Scientist: The target is a YceI family protein from Flavobacteriales: MKRLALLLSFVMLAVTSGMAQTKYITRTAEIYFKSNGEIDDGVEATNAQVATILNGANGEVAFQVLIKAFRFKKALMEEHFNENYMESDQFPKATFTGQVEDFEEIELSAAGSYEVVVNGKMTIHGVTNEVSQKGSLEVLEDGSIRMKTHMLIPCADYGIEIPSVVADKIAKEIDVDIDALLKPVS

The starting design is a 69-residue minibinder: MTEEEFEKFLNTVEGLEYIKENNPEGFKQFTDFFAEEQISEEELLEVLDEYDVEFLYRAYKLFFKDLLQ

Predicted structure:
Amino acid sequence: MKRLALLLSFVMLAVTSGMAQTKYITRTAEIYFKSNGEIDDGVEATNAQVATILNGANGEVAFQVLIKAFRFKKALMEEHFNENYMESDQFPKATFTGQVEDFEEIELSAAGSYEVVVNGKMTIHGVTNEVSQKGSLEVLEDGSIRMKTHMLIPCADYGIEIPSVVADKIAKEIDVDIDALLKPVS
Amino acid sequence: MTEEEFEKFLNTVEGLEYIKENNPEGFKQFTDFFAEEQISEEELLEVLDEYDVEFLYRAYKLFFKDLLQ
Repeated sequence: MKRLALLLSFVMLAVTSGMAQTKYITRTAEIYFKSNGEIDDGVEATNAQVATILNGANGEVAFQVLIKAFRFKKALMEEHFNENYMESDQFPKATFTGQVEDFEEIELSAAGSYEVVVNGKMTIHGVTNEVSQKGSLEVLEDGSIRMKTHMLIPCADYGIEIPSVVADKIAKEIDVDIDALLKPVS
Repeated sequence: MTEEEFEKFLNTVEGLEYIKENNPEGFKQFTDFFAEEQISEEELLEVLDEYDVEFLYRAYKLFFKDLLQ
């Protein structure tokens, strides 16, 4: 009786010391991409102004990407990206909304690393596709969550045309790295 | 209140005032996420217009789930 009461008391204290949060957010997630084309000079870009939200209660996740926030090494390439390929005046945003598969198996109250699958809808250039993407979710010691993935995006899947006159200089499939460091909000 | 009804409030001053009155802490967190400084509700709506409606709906659910019934 006394030992059981002591164990229950100890368990109650342990439960209160590692509380998870329900909101994880950032406005500075990073997307880096590069072309796998024949010429890779100046065909890479970074966007470090990506808005990301994660619901810690159910694993719902969303990204919003402002296309004009991508920065290229060469200004002419950045202009062509926005004006000729992405048509960013007409399609200013890329979005993803989805769900971390088996989210209930992830313990947010303790540091750890998980391989995850995120299922959802990705909209780029006004075209929406369903995607199932492998990545990682890391719960950091400070309670932040880092989500990372690498994906290969075919331009044709999103109606992005590469003119034949430059087709050998610009890849038709783009390597994309996503790194979102999400901070907890009470 | 339904999800469609909350979506109708997202782009109005009336809706933001309702949220602010009923969940001032969540409203502050929402505003801080979308803006780096104190702004009016009218200014907040201008910022929100830069976001896709599906993203905003997910943000709305995240910050104000207690108002979804």

How does it sit?

Colleague: It lies across the target's strands. Binder F33 rests on target I25, T26, R27 and I53, while binder F55 covers target A51, I53, A62, F63 and Q64. Binder L62 and F63 meet target K23, and binder K61 forms a salt bridge with target E60. Every structure and binding verdict here comes from computation, not experiment.

Scientist: Is complex formation favoured or disfavoured by the binder swaps F34T/E50W/R58K/L62N?

Colleague: Strongly disfavoured, in the prediction, with no reliable pose. L62N puts a polar amide where leucine covered target I53, which may hurt, though the four swaps can't be separated.

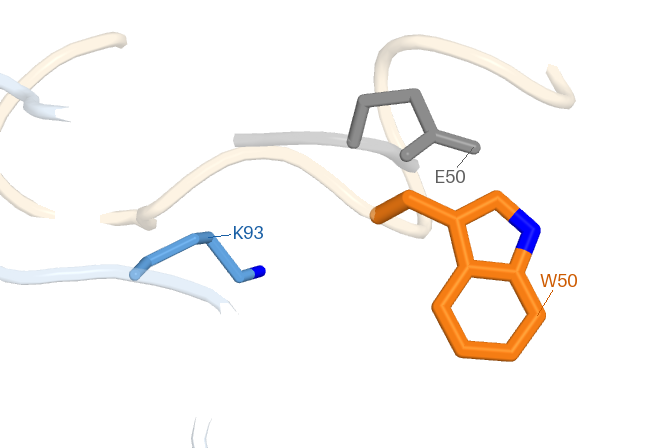
E50W near target K93, overlaid on the earlier pose, with the old side chain gray, the new one orange and target residues blue. Dashes in these pictures mark polar contacts in a single prediction; the text counts only contacts that most of the models share.

Scientist: I'm worried F33M/Y51W/R58S/L62Y might wreck binding. Should I be?

Colleague: Yes, binding is predicted to worsen greatly, and the binder's placement becomes uncertain. Serine is probably too short to replace arginine against target A62 and T97, and tyrosine may crowd the leucine's site.

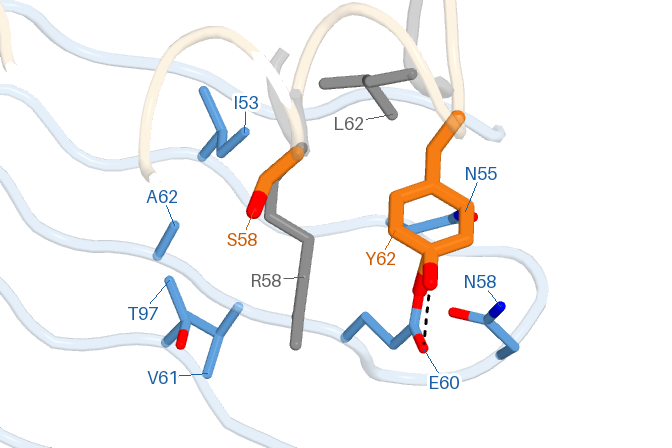
L62Y and R58S with target I53, N55, A62 and T97.

Scientist: How does F33Y/F34L/L62K/F63Q change affinity?

Colleague: Predicted affinity falls sharply, and no convincing complex emerges. The binder side chains covering target I25 and I53 become more polar, which probably suits those isoleucines poorly.

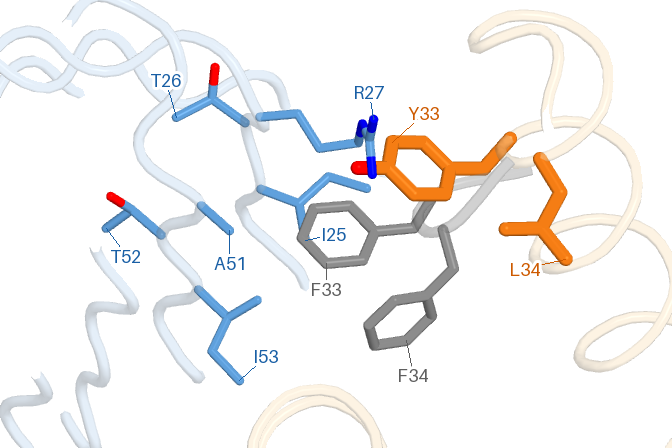
F33Y and F34L overlaid on the earlier pose, near target I25, R27 and I53.

Scientist: Does Y51L/R58T/F63R favour or disfavour the complex?

Colleague: It is computed to disfavour it heavily, leaving no dependable pose. One possible cost is a charged arginine replacing the ring against target K23 and I25.

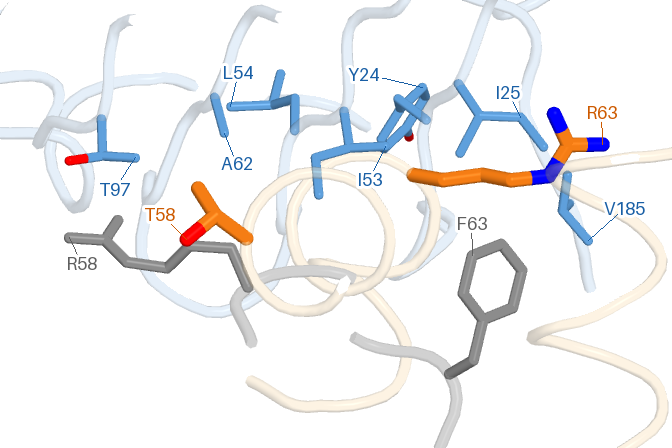
R58T and F63R overlaid on the earlier pose, near target I25, A62 and T97.

Scientist: Should I worry about N11K/E36G/E50D/R58V?

Colleague: No, it is predicted to enhance binding. Binder V58 keeps arginine's contacts with target A62 and T97 and adds I53 and E60, though the hydrogen bond to target G98 goes. A compact hydrophobic side chain plausibly suits that patch. Binder D50 gives up a backbone hydrogen bond to target Q64, while binder D52 gains a salt bridge with target K93. Binder positions 11 and 36 make no lasting contact. No swap earns the credit alone, and all four carry forward into the best design so far.

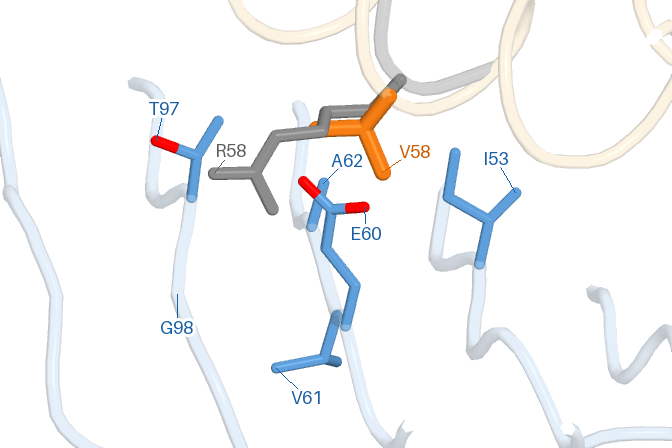
R58V with target I53, E60, A62 and T97.

Scientist: On that background, what does E25Y/Y51S/D52Y/F63A do to affinity?

Colleague: It is predicted to lower it greatly, with no settled pose. Tyrosine can't keep binder D52's salt bridge to target K93, and serine and alanine remove rings that lay against target Q64 and I25.

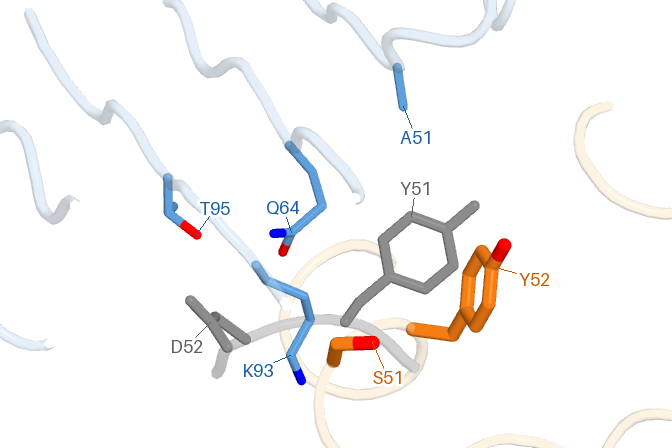
D52Y and Y51S overlaid on the earlier pose, near target Q64, K93 and T95.

Scientist: Is complex formation favoured by F33R/K61Y/L62D/F63M?

Colleague: It is strongly disfavoured in the model, which can't place the binder reliably. Charges replace two hydrophobic side chains over target I53, and target E60 loses its lysine partner. Either could be costly.

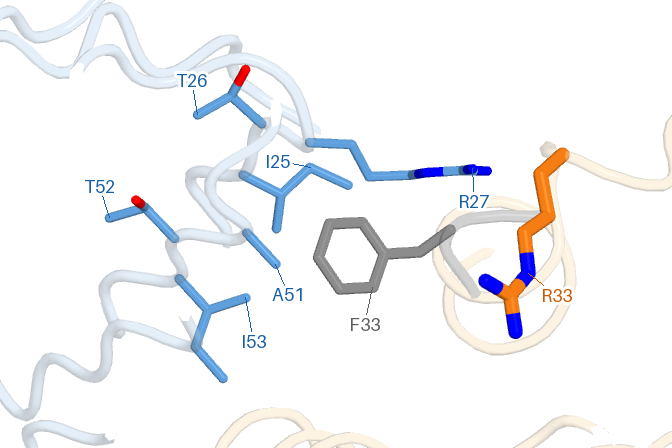
F33R overlaid on the earlier pose, near target I25, R27 and I53.

Scientist: Could F33N/V58T/K65R wreck binding?

Colleague: Yes, much weaker binding is predicted, without a trustworthy pose. Asparagine and threonine both bring polar groups to positions that covered target I53, probably eroding the hydrophobic contact.

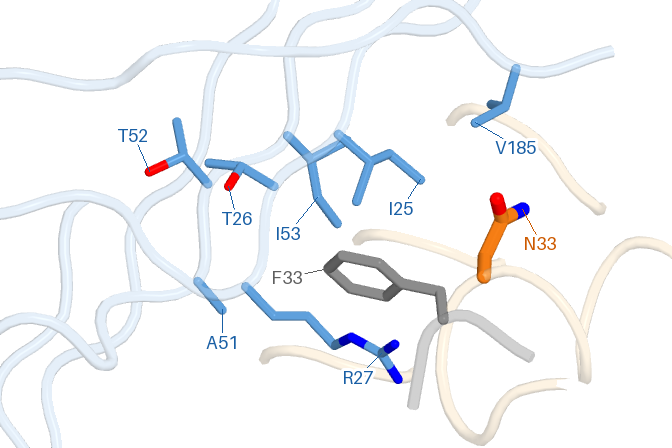
F33N with target I25, T26, R27 and I53.

Scientist: How does affinity respond to F33M/E54L/F55V/K61N?

Colleague: It is expected to drop steeply, and the docking is unresolved. Valine probably can't span the surface under binder F55, and asparagine has no charge to pair with target E60.

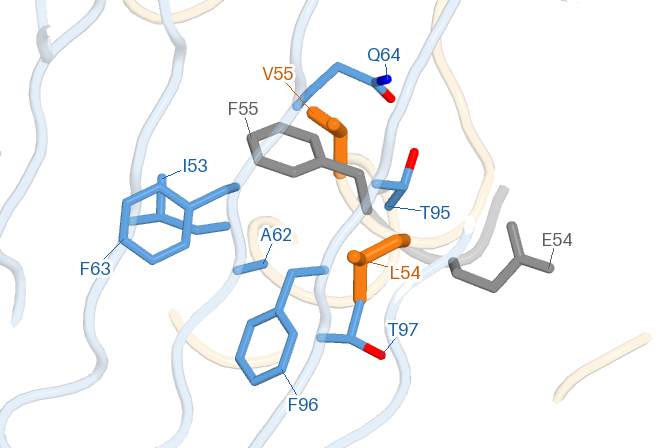
F55V and E54L overlaid on the earlier pose, near target I53, A62, Q64 and T97.

Scientist: Does D32E/F55L/L62H help or hinder complex formation?

Colleague: It hinders it severely in the prediction, with no clear binding arrangement. Binder D32 had no stable contact, so suspicion falls on the smaller leucine and more polar histidine, both at positions facing target I53.

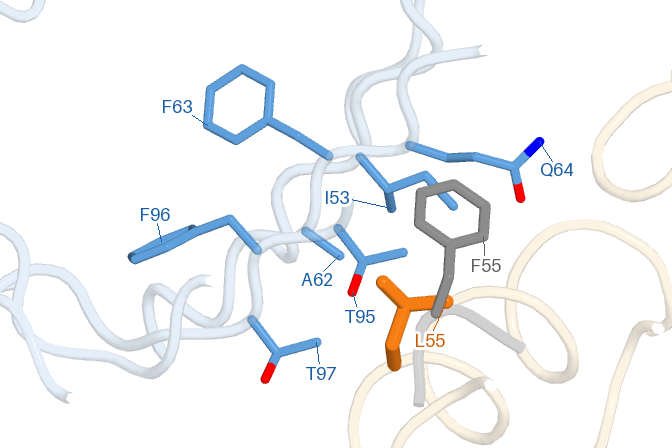
F55L with target I53, A62, F63 and Q64.

Scientist: Is D32S/A35Y/K65I cause for concern?

Colleague: Yes, predicted binding is far worse. Binder Y35 only grazes target R27, and binder I65 loses lysine's faint touch on target T22. Binder Q29 loses a hydrogen bond to target K23, while binder D49 gains a backbone one to target K93. These small shifts don't explain so large a drop.

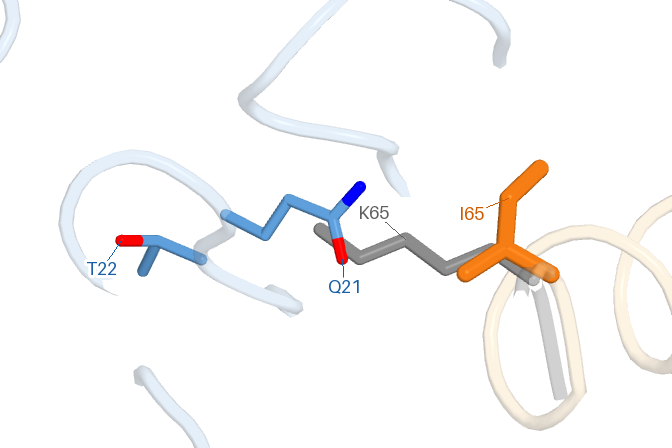
K65I with target Q21 and T22.

Scientist: How does F33M/Y51R/E54G change affinity?

Colleague: Computed affinity is much lower, and this candidate finds no reliable pose. It gives up rings against target I25 and Q64, and glycine may loosen the helix carrying binder F55.

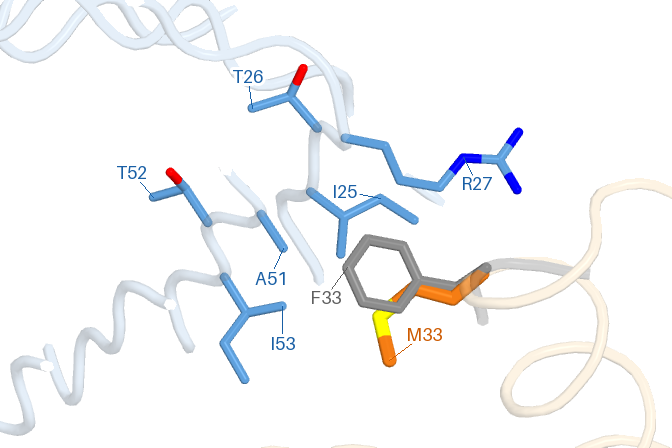
F33M with target I25, T26, R27 and I53.

Scientist: Is the complex favoured or disfavoured by D52I/E54L/F55L/K65H?

Colleague: Heavily disfavoured, as modelled, with its geometry uncertain. Isoleucine can't reproduce aspartate's polar bonds to target K93 and T95, and losing binder F55's ring may add to the cost.

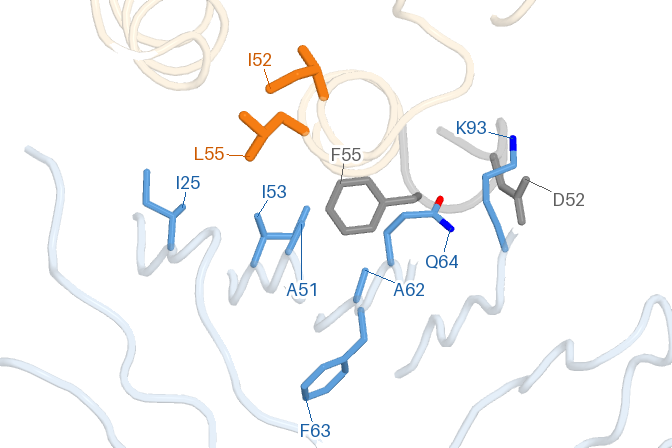
F55L and D52I overlaid on the earlier pose, near target I53, Q64 and K93.

Scientist: Should I worry that F55L/K61R/K65A harms binding?

Colleague: Yes, binding is predicted to worsen, though less drastically. Binder R61 keeps the salt bridge to target E60, but binder L55 leaves phenylalanine's patch for target T97. Binder F33 also slides from target I25, T26 and R27 toward A51 and T52. That suggests the ring at 55 helps hold the binder in register.

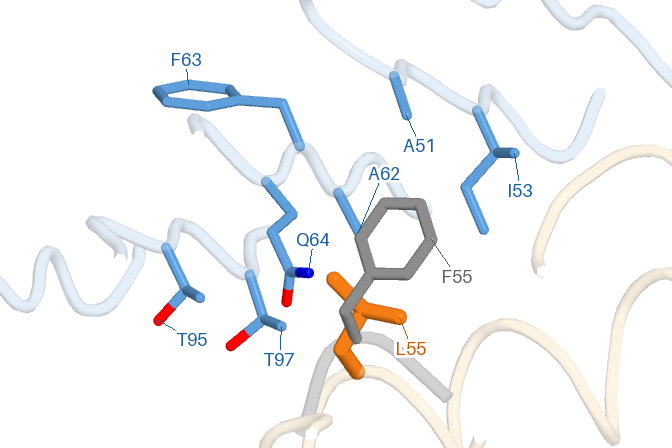
F55L with target A51, I53, A62 and T97.

Scientist: What happens to affinity with Y51M/D52E/K65A?

Colleague: It is predicted to fall a long way. Methionine hardly reaches target Q64, where tyrosine rested. Glutamate keeps the backbone bond to target Q64 but loses aspartate's salt bridge to target K93 and hydrogen bond to target T95, perhaps through its extra length. Binder D50 takes over the salt bridge, apparently without compensating, and binder Q29 loses its bond to target K23.

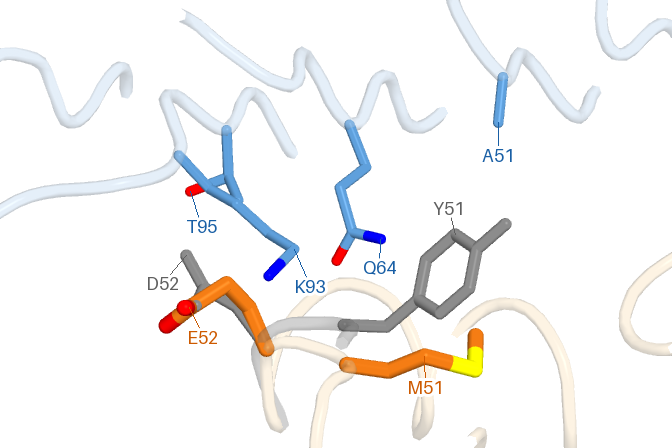
D52E and Y51M with target Q64, K93 and T95.

Scientist: Does Q29L/E54Q/K65M favour complex formation?

Colleague: No, the prediction is strongly against it and offers no credible pose. Binder Q29 hydrogen-bonded to target K23 and the backbone of target S186, which a leucine side chain can't do. The other two positions made only glancing contact.

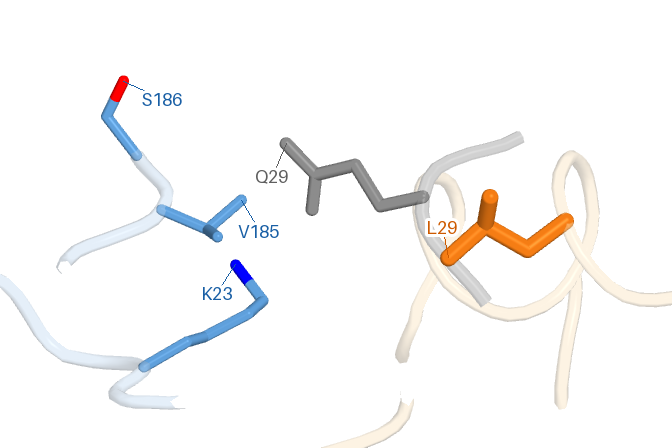
Q29L overlaid on the earlier pose, near target K23, V185 and S186.

Scientist: I'm worried D49K/Y51W/L62V might wreck binding. Should I be?

Colleague: No, binding is predicted to improve. Binder W51 keeps tyrosine's contact with target Q64 and extends to target R27 and A51, plausibly thanks to its broader ring. Binder V62 lets go of target L54 but still covers target K23, I53 and N55. Binder K49 makes no lasting contact, and binder E54 settles against target T97. Binder D52 loses its salt bridge with target K93, so that pairing seems dispensable. All three swaps carry forward. Y51W also appeared in a much poorer candidate, so its companions evidently matter.

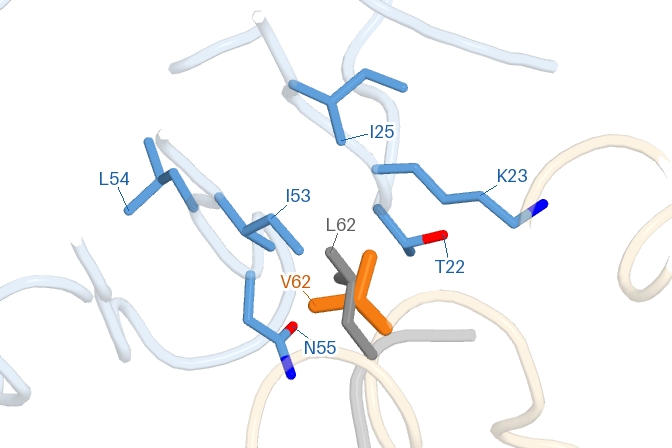
L62V with target K23, I53, L54 and N55.

Scientist: From there, how does Q29E/F34T/D52H/V58Y change affinity?

Colleague: Predicted affinity drops sharply. Binder E29 gains a salt bridge with target K23, and binder Y58 spreads over target E60, V61, A62 and T97, where valine by now touches only A62. But binder positions 29 and 34 lose hydrogen bonds to target S186 and R27, and binder W51, E54 and V62 part from target R27, T97 and I53, respectively. The bulky tyrosine may prop the interface open.

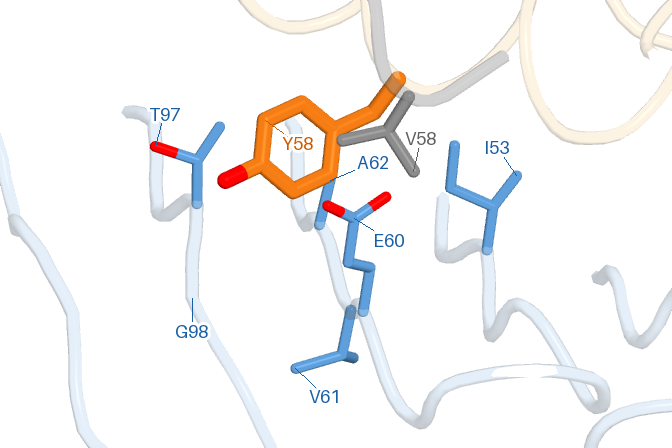
V58Y with target E60, V61, A62 and T97.

Scientist: Which design is best overall?

Colleague: The one carrying N11K/E36G/D49K/E50D/Y51W/R58V/L62V. It is predicted to bind far better than the start, with a confidently modelled interface: MTEEEFEKFLKTVEGLEYIKENNPEGFKQFTDFFAGEQISEEELLEVLKDWDVEFLYVAYKVFFKDLLQ

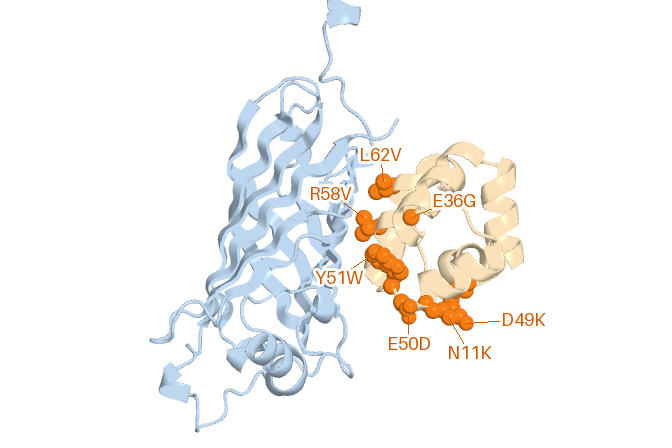
The final complex, with the target pale blue, the binder pale orange and side chains that differ from the start as orange spheres.

Scientist: So what does this target want from a binder?

Colleague: The predictions favour hydrophobic cover around target I25, A51, I53 and A62. On the binder, that means phenylalanines at 33, 55 and 63, compact valines at 58 and 62, and a broad aromatic such as tryptophan at 51. Around that core, they favour binder Q29 bonding to target S186, a positive charge at binder 61 facing target E60, and backbone hydrogen bonds from binder F33 and F34 to target R27, D50 to target K93 and D52 to target Q64.

The swaps always come in groups, so these preferences are inferences. With that caution, the predictions favour keeping charged or polar replacements off the hydrophobic patch, avoiding smaller substitutes for its aromatic rings, and avoiding bulky rings at binder 58 and 62.